# Mutating a minibinder against a secoisolariciresinol dehydrogenase-like protein

Our target is a secoisolariciresinol dehydrogenase-like protein from Pentapetalae, possibly just one domain of it.

Target sequence: MAATAQVLTSITRRLEGKVALITGAASGIEECTAKLFSQNGAKVVIADVQDELGLSVVEAIGPINSTYVHYDVTNEDDVKNAVDKTISI

Starting minibinder, 75 residues: QEPNFILIRNKDGSASNFAIEAELRGRRGILVFDARTGRVVSAARADEAPDLLRRYDMPEDVRRFLRIARRLLSR

Computed backbone of the complex, before any changes:
Amino acid sequence: MAATAQVLTSITRRLEGKVALITGAASGIEECTAKLFSQNGAKVVIADVQDELGLSVVEAIGPINSTYVHYDVTNEDDVKNAVDKTISI
Amino acid sequence: QEPNFILIRNKDGSASNFAIEAELRGRRGILVFDARTGRVVSAARADEAPDLLRRYDMPEDVRRFLRIARRLLSR
């Protein structure tokens, strides 16, 4: 498991009742983090520009505990939308 | 590549954290912030946390994210 996931797990050891917005979560370490967080009870928002890969991550986790948003960090409206989605869940 | 970050919140809107990946001098580390205050509350490599804070040039996109998140979470 990647160092990022280990650190976040140690500071938030139980994630039931939490919602996590994870950028870059369509692939790589961040995808693994999203899966780990959902296995520990979090709902996860998958934020990425890679729409097909991001939707595949939602399919793998399940749509009850995850959702996807298109997210380009340079686009302030995308940032607002991603944060708003995280709040609304 | 662009910094990746994680925002964590409770469903009742209480207490949130924000983490970013940062690399200084070839060492990767994670900074964890309180999303409402923007203060660092944890680091993955504790012996590197002060160094990361002094050397980390927070990209505009990270600053933008924190500004927006803090505004939204403070409601």

Every structure here is modelled, and every effect comes from a computed assessment of the interface, not from a measurement.

## I20V

We begin with I20V, and predicted binding is essentially unchanged. This position, in the binder's second strand, makes no lasting contact with the target as either isoleucine or valine. Both are branched hydrophobic residues that suit a strand. Elsewhere, binder A69 comes to rest against target V83, without apparent benefit. The starting design remains our reference, the best so far, against which we judge the next candidate.

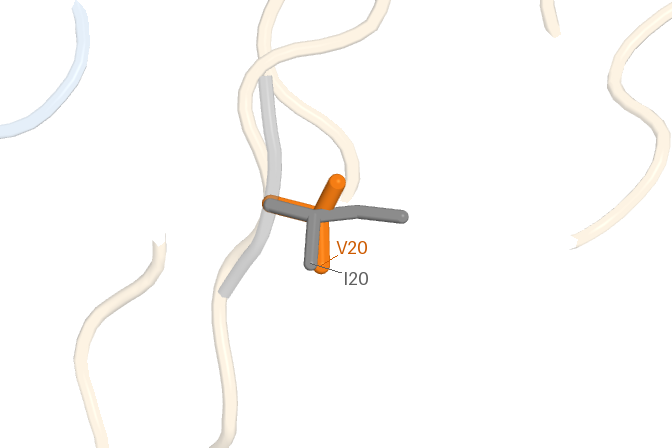
I20V, with no target residue near enough to draw; in these close-ups the old side chain is gray, the new one orange and the target blue. Here and below, any dashes link polar atoms that lie close in one sampled model; the text goes by what most predictions agree on, which may be fewer bonds.

## R28K

R28K leaves predicted binding about where it was. We have swapped one positive side chain for another in the third strand, and neither holds on to the target. Binder N4 now meets target T23, binder A69 meets V83, and binder R75 forms a salt bridge with D84. So additional contacts need not make a better candidate, and we keep the reference.

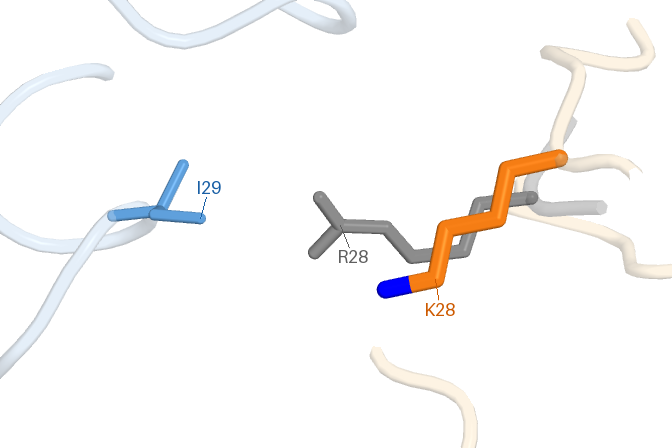
R28K, shown with target I29.

## N10R

With N10R, predicted binding is reduced. The asparagine, in the binder's first strand, hydrogen-bonds to target K18. With arginine, the model cannot place the binder reliably, so we have no new contacts to inspect. A plausible reading is that a short, neutral partner suits that lysine better than a long side chain of the same charge. We keep N10.

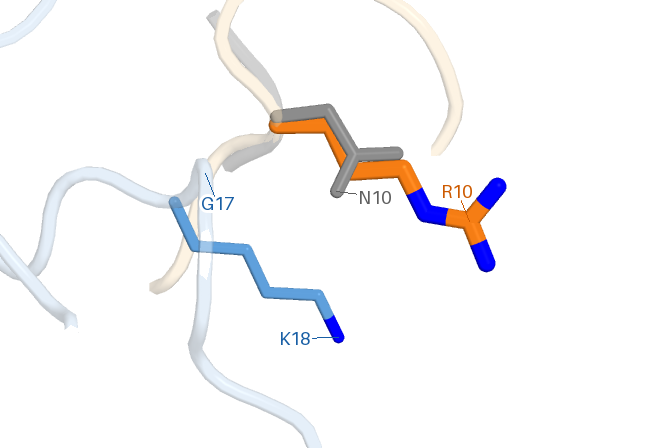
N10R beside target G17 and K18.

## R9Q

One step back along the strand, R9Q also reduces predicted binding. Look at what the arginine does: its backbone pairs with target V19, and it lies against T86 and I87, hydrogen-bonding to the backbone of I87. The glutamine candidate has no dependable binding arrangement. Glutamine could offer the same backbone pairing, so the loss probably reflects arginine's longer reach toward the end of the target helix. R9 stays.

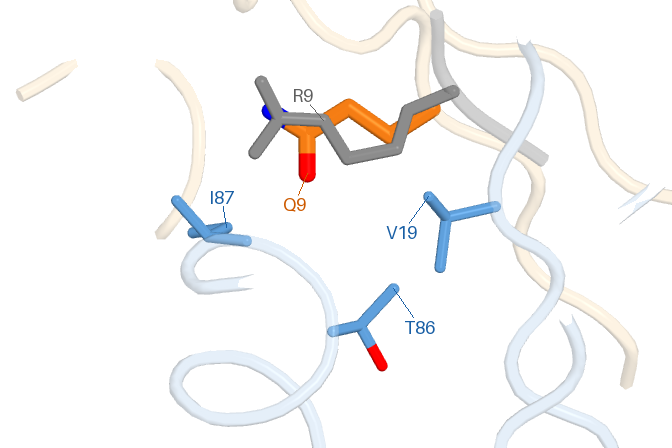
R9Q with target V19, T86 and I87.

## L7A

Predicted binding is reduced by L7A as well. This first-strand leucine meets target L21 through both backbone hydrogen bonding and side-chain packing. Cut it back to alanine, and the position of the binder becomes uncertain. Alanine offers little hydrophobic surface and is less inclined to form a strand, either of which could matter. We leave this mutation behind.

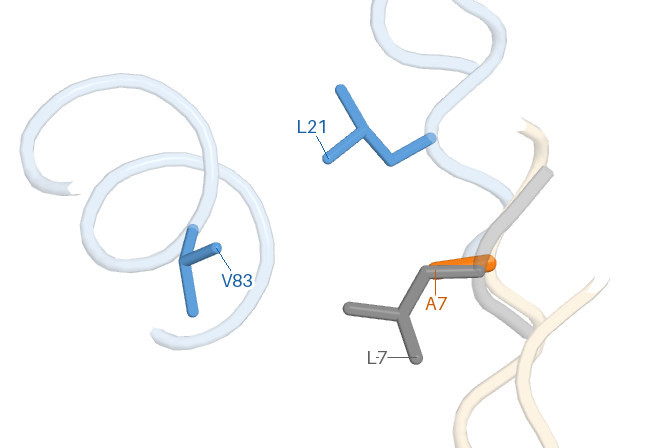
L7A alongside target L21 and V83.

## D61H

Now we move to the binder's second helix, where D61H improves predicted binding. Both aspartate and histidine sit against target V73, but a largely neutral ring may be a better neighbor for valine than a carboxylate. The interface also shifts: binder N4, I6 and A69 gain packing with target T23, F37 and V83, respectively, while binder F5 lets go of V73. We have seen some of those gains bring no benefit, so they are an incomplete explanation. This candidate becomes the reference.

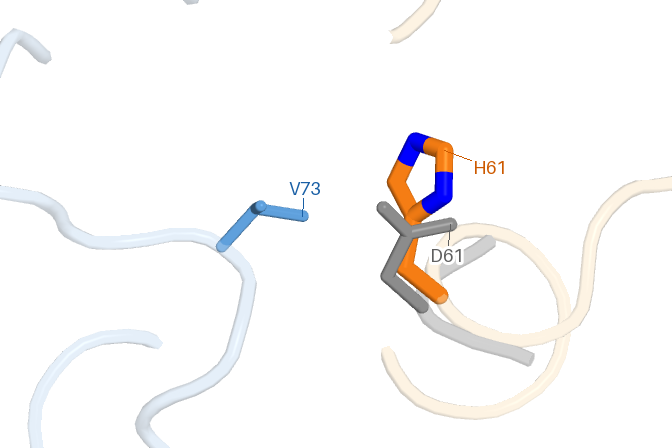
D61H next to target V73.

## R63E

For R63E, in the same helix, predicted binding is sharply reduced. The arginine has no persistent contact with the target, yet with glutamate no convincing complex emerges. The contacts do not explain this. Reversing the charge might disturb the binder itself, or its approach to the acidic target residue E76, but that is conjecture. We retain R63.

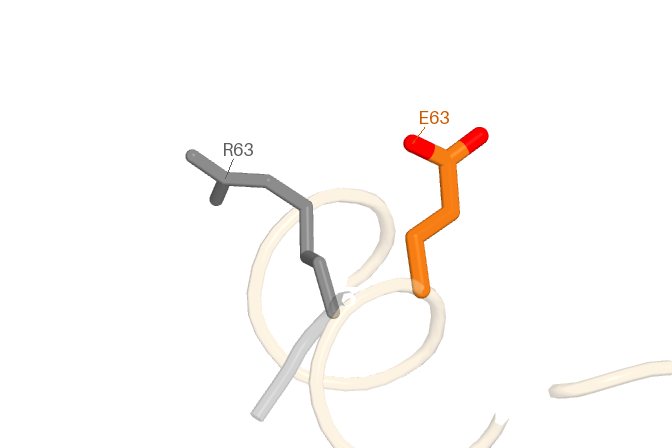
R63E laid onto the earlier design's pose, with no target residue close enough to show.

## A44F

Next is A44F, and the result is a large reduction in predicted binding. In the starting model, this fourth-strand alanine nestles against V7, near the target's N-terminus. With phenylalanine, the model finds no trustworthy placement. The likely problem is room: a site that accommodates a methyl group may be unable to take an aromatic ring. The reference stands.

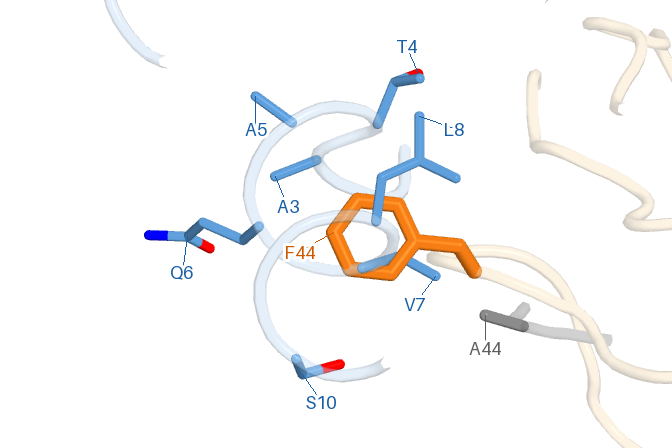
A44F superimposed on the earlier design's pose, among target A3, T4, A5, Q6, V7, L8 and S10.

## E2L

E2L, in the binder's N-terminal loop, gives us improved predicted binding. The glutamate lies against target V73, whereas the leucine only grazes it. Binder F5 also loses its packing with target Y71, and binder L7 its packing with L21. These contacts hardly account for a gain. Perhaps, as with D61H, it helps to remove a negative charge from beside the hydrophobic V73. We carry E2L forward, and the reference is now E2L/D61H.

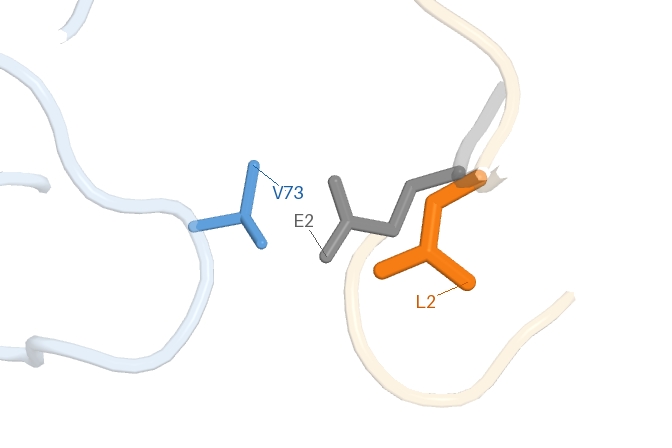
E2L near target V73.

## R64W

Back in the second helix, R64W greatly reduces predicted binding. The arginine hydrogen-bonds to the backbone of target V73 and rests against E76, where its positive charge is a natural match. The tryptophan candidate cannot be positioned with confidence. A rigid, neutral ring system presumably cannot reproduce that flexible polar reach, and may crowd the site. We keep the arginine.

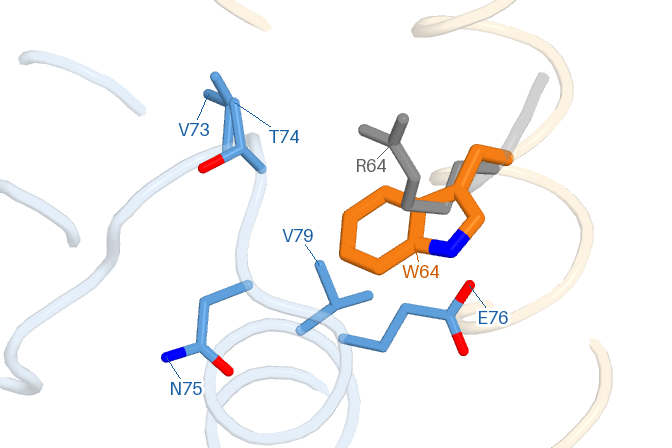
R64W placed on the earlier design's pose, with target V73, T74, N75, E76 and V79.

## F65N

Predicted binding is heavily reduced when we make F65N. This helical phenylalanine touches target L21, V79 and V83, spanning a hydrophobic patch shared by a target strand and helix. With asparagine, there is no well-defined complex. A smaller, polar side chain would leave that patch poorly covered and bury an amide among groups that cannot hydrogen-bond to it. F65 is retained.

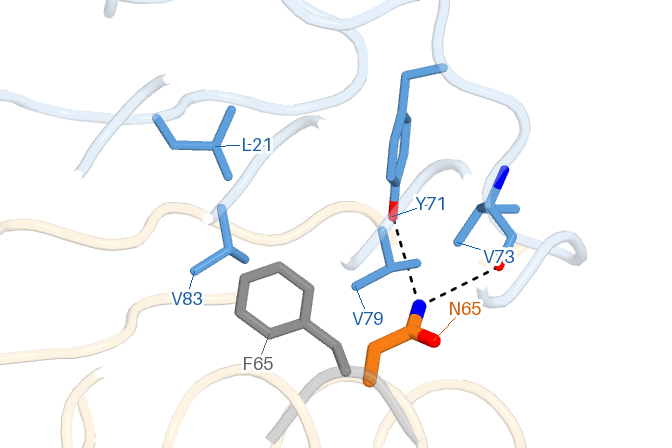
F65N with target L21, Y71, V73, V79 and V83.

## L73K

L73K brings another steep reduction in predicted binding. Near the end of the second helix, the leucine lies against target I87, one aliphatic side chain on another. With lysine, the binder's placement is unresolved. We can infer that a long, unbranched chain with a charged tip is a poor substitute in this hydrophobic contact. The reference does not change.

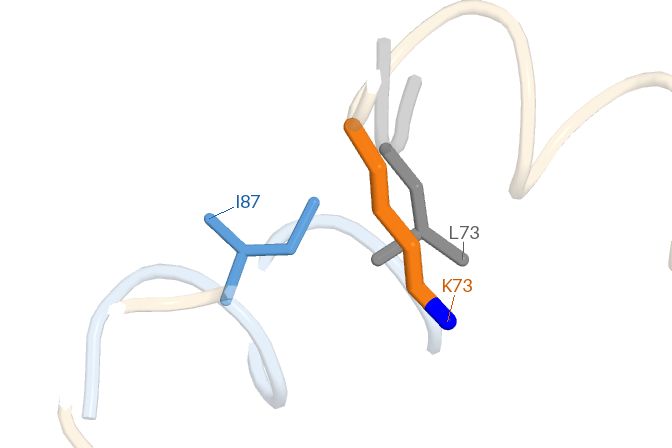
L73K beside target I87.

## L73Y

At the same position, L73Y leaves predicted binding much reduced too. Again the model offers no reliable arrangement to replace the one in which leucine meets target I87. Tyrosine is uncharged, so charge alone cannot explain both results. Both replacements are longer than leucine and end in a polar group, which suggests that this site prefers something compact and nonpolar. Leucine stays.

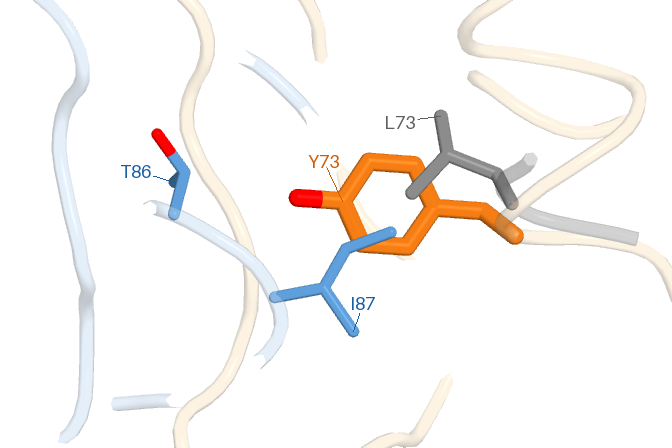
L73Y with target T86 and I87.

## V32F

With V32F, in the third strand, predicted binding is strongly reduced. In the reference, the valine only brushes target L8, while the phenylalanine packs against target V7 and I11. That might look attractive, but across the interface binder R67 loses its salt bridge with target E76. The larger ring may gain local contact at the expense of the overall fit, although we cannot assign the whole loss to that bridge. We keep V32.

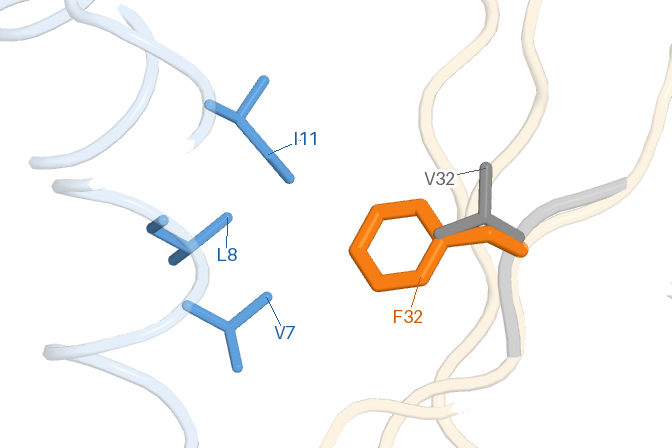
V32F near target V7, L8 and I11.

## L7Y

We return to the first strand with L7Y, which reduces predicted binding. Like the reference leucine, tyrosine pairs its backbone with target L21. It also reaches target T86, while binder L72 loses contact with target K80. Since alanine also did worse here, the site seems to favor an intermediate size, with the ring perhaps nudging the binder's helix out of place. This mutation is set aside.

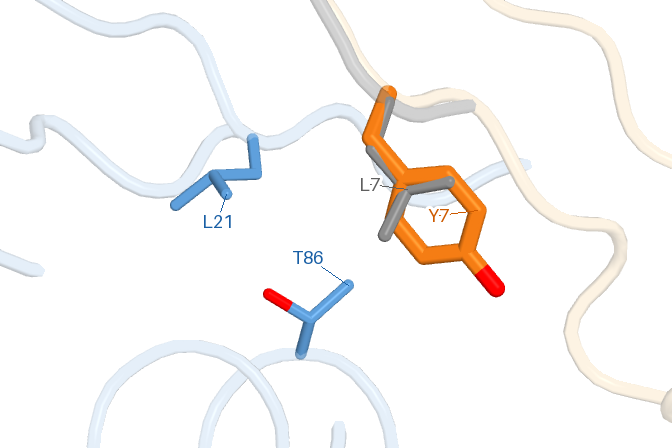
L7Y with target L21 and T86.

## F5M

For F5M, predicted binding is again reduced. This residue sits in the loop leading into the first strand. Methionine preserves what phenylalanine does there, both the backbone hydrogen bonds to target T23 and the packing against it. The contacts therefore show no cause. A rigid ring may hold this segment in position better than a flexible chain, and we continue with F5.

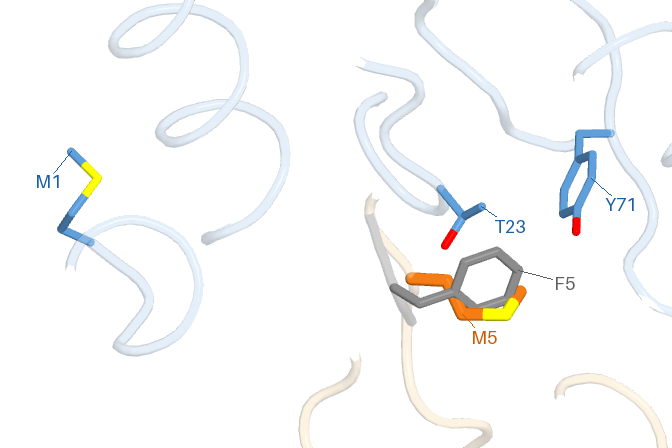
F5M among target M1, T23 and Y71.

## A69V

A69V is a small chemical change, yet predicted binding is markedly reduced. The alanine, on the second helix, sits against target V83. With valine, the model no longer settles on a credible complex. Two extra methyl groups may prevent the helices from approaching closely, and valine's branching is also less favorable within a helix. We hold on to the alanine.

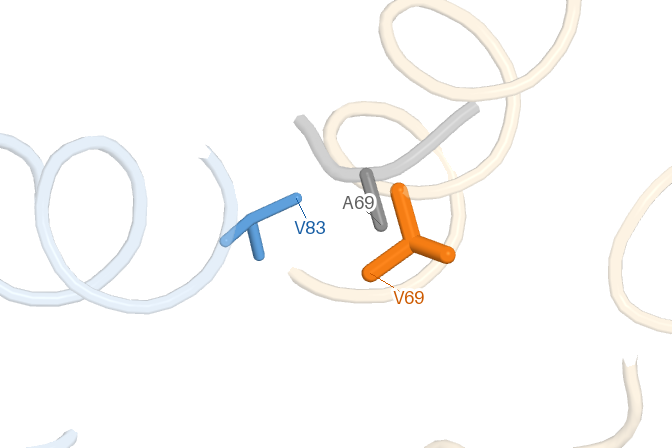
A69V next to target V83.

## L7K

L7K produces a large reduction in predicted binding. The leucine's backbone pairs with target L21, but with lysine we get no secure placement of the binder. This first-strand position lies among mostly hydrophobic target residues, where a charge would probably be costly to bury. Taken with alanine and tyrosine, the result points to a medium-sized, nonpolar side chain. L7 remains in the reference.

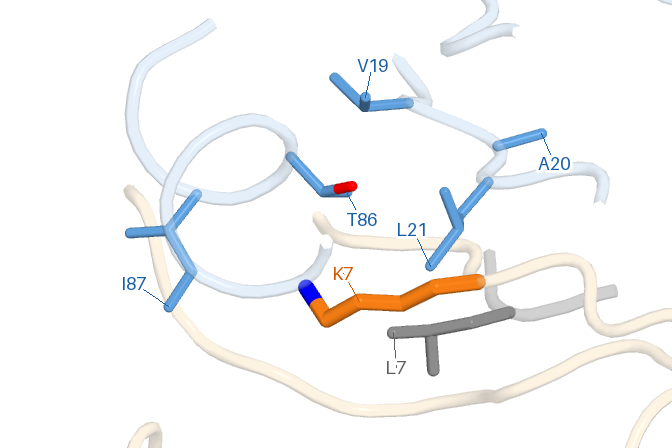
L7K with target V19, A20, L21, T86 and I87.

## I6Q

With I6Q, predicted binding is improved. The first-strand isoleucine packs against target L8, I22 and F37. Glutamine keeps I22 and F37 but gives up L8, and the neighboring binder L7 regains its packing with target L21. Why a polar residue helps here is not obvious. Its slimmer, more flexible chain may let the paired strands settle together more comfortably. We accept the mutation.

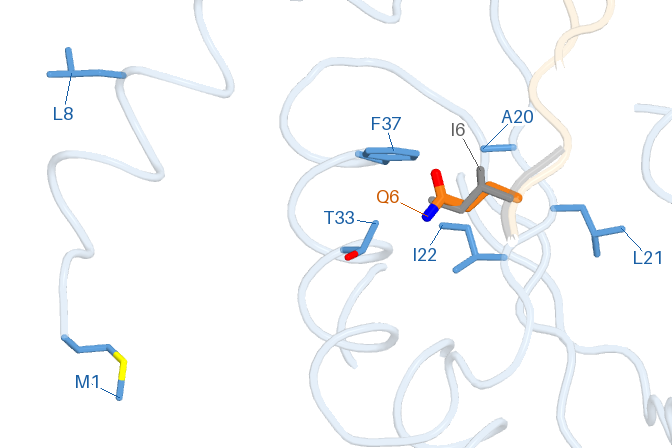
I6Q surrounded by target M1, L8, A20, L21, I22, T33 and F37.

## E2L/I6Q/D61H

That makes E2L/I6Q/D61H our best design overall. Its predicted binding is greatly improved over the start, and its interface is modelled with confidence.

Final sequence: QLPNFQLIRNKDGSASNFAIEAELRGRRGILVFDARTGRVVSAARADEAPDLLRRYDMPEHVRRFLRIARRLLSR

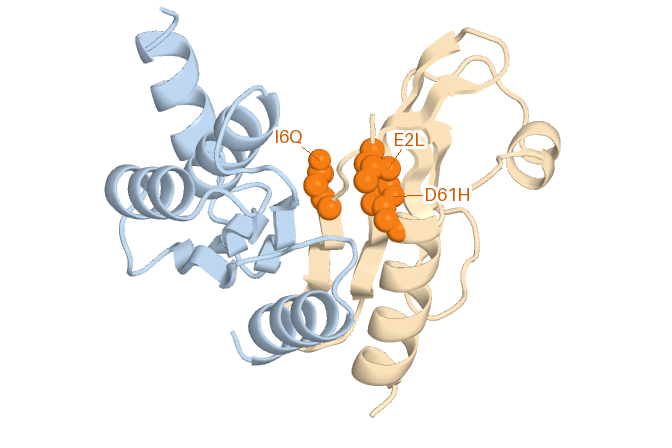
The whole final complex, with the target pale blue, the binder pale orange and the side chains that differ from the start as orange spheres.

## What this target wants from a binder

The predictions favor a strand and a helix working together. Along the binder's first strand and its flanking loops, the backbones of F5, L7, R9 and K11 pair with target T23, L21, V19 and G17. The preferred side chains are an aromatic at 5, a medium-sized aliphatic at 7, a long arginine at 9 reaching T86 and I87, and a short, neutral partner for K18 at 10. Position 6, against target I22 and F37, does better with glutamine than isoleucine. Binder N4 hydrogen-bonds to target T23 and E30, and I8 packs on K18 and F37, though neither was mutated.

On the helix, the models favor a closely fitted hydrophobic face: phenylalanine at 65 over target L21, V79 and V83, a small alanine at 69 against V83, and leucine at 73 against I87. Binder I68 and L72, both untested, complete that face. Around it, arginines supply polar contacts, with R64 at the backbone of target V73, R67 at E76 and R75 at D84. Near V73, leucine at 2 and histidine at 61 are preferred to the original acidic residues.

Finally, the predictions argue against extra bulk at binder positions 32, 44 and 69, against the polar or charged replacements tried at 7, 65 and 73, and against giving up the arginines at 9 and 64. They also disfavor reversing the charge at 63, even though that residue makes no lasting contact with the target.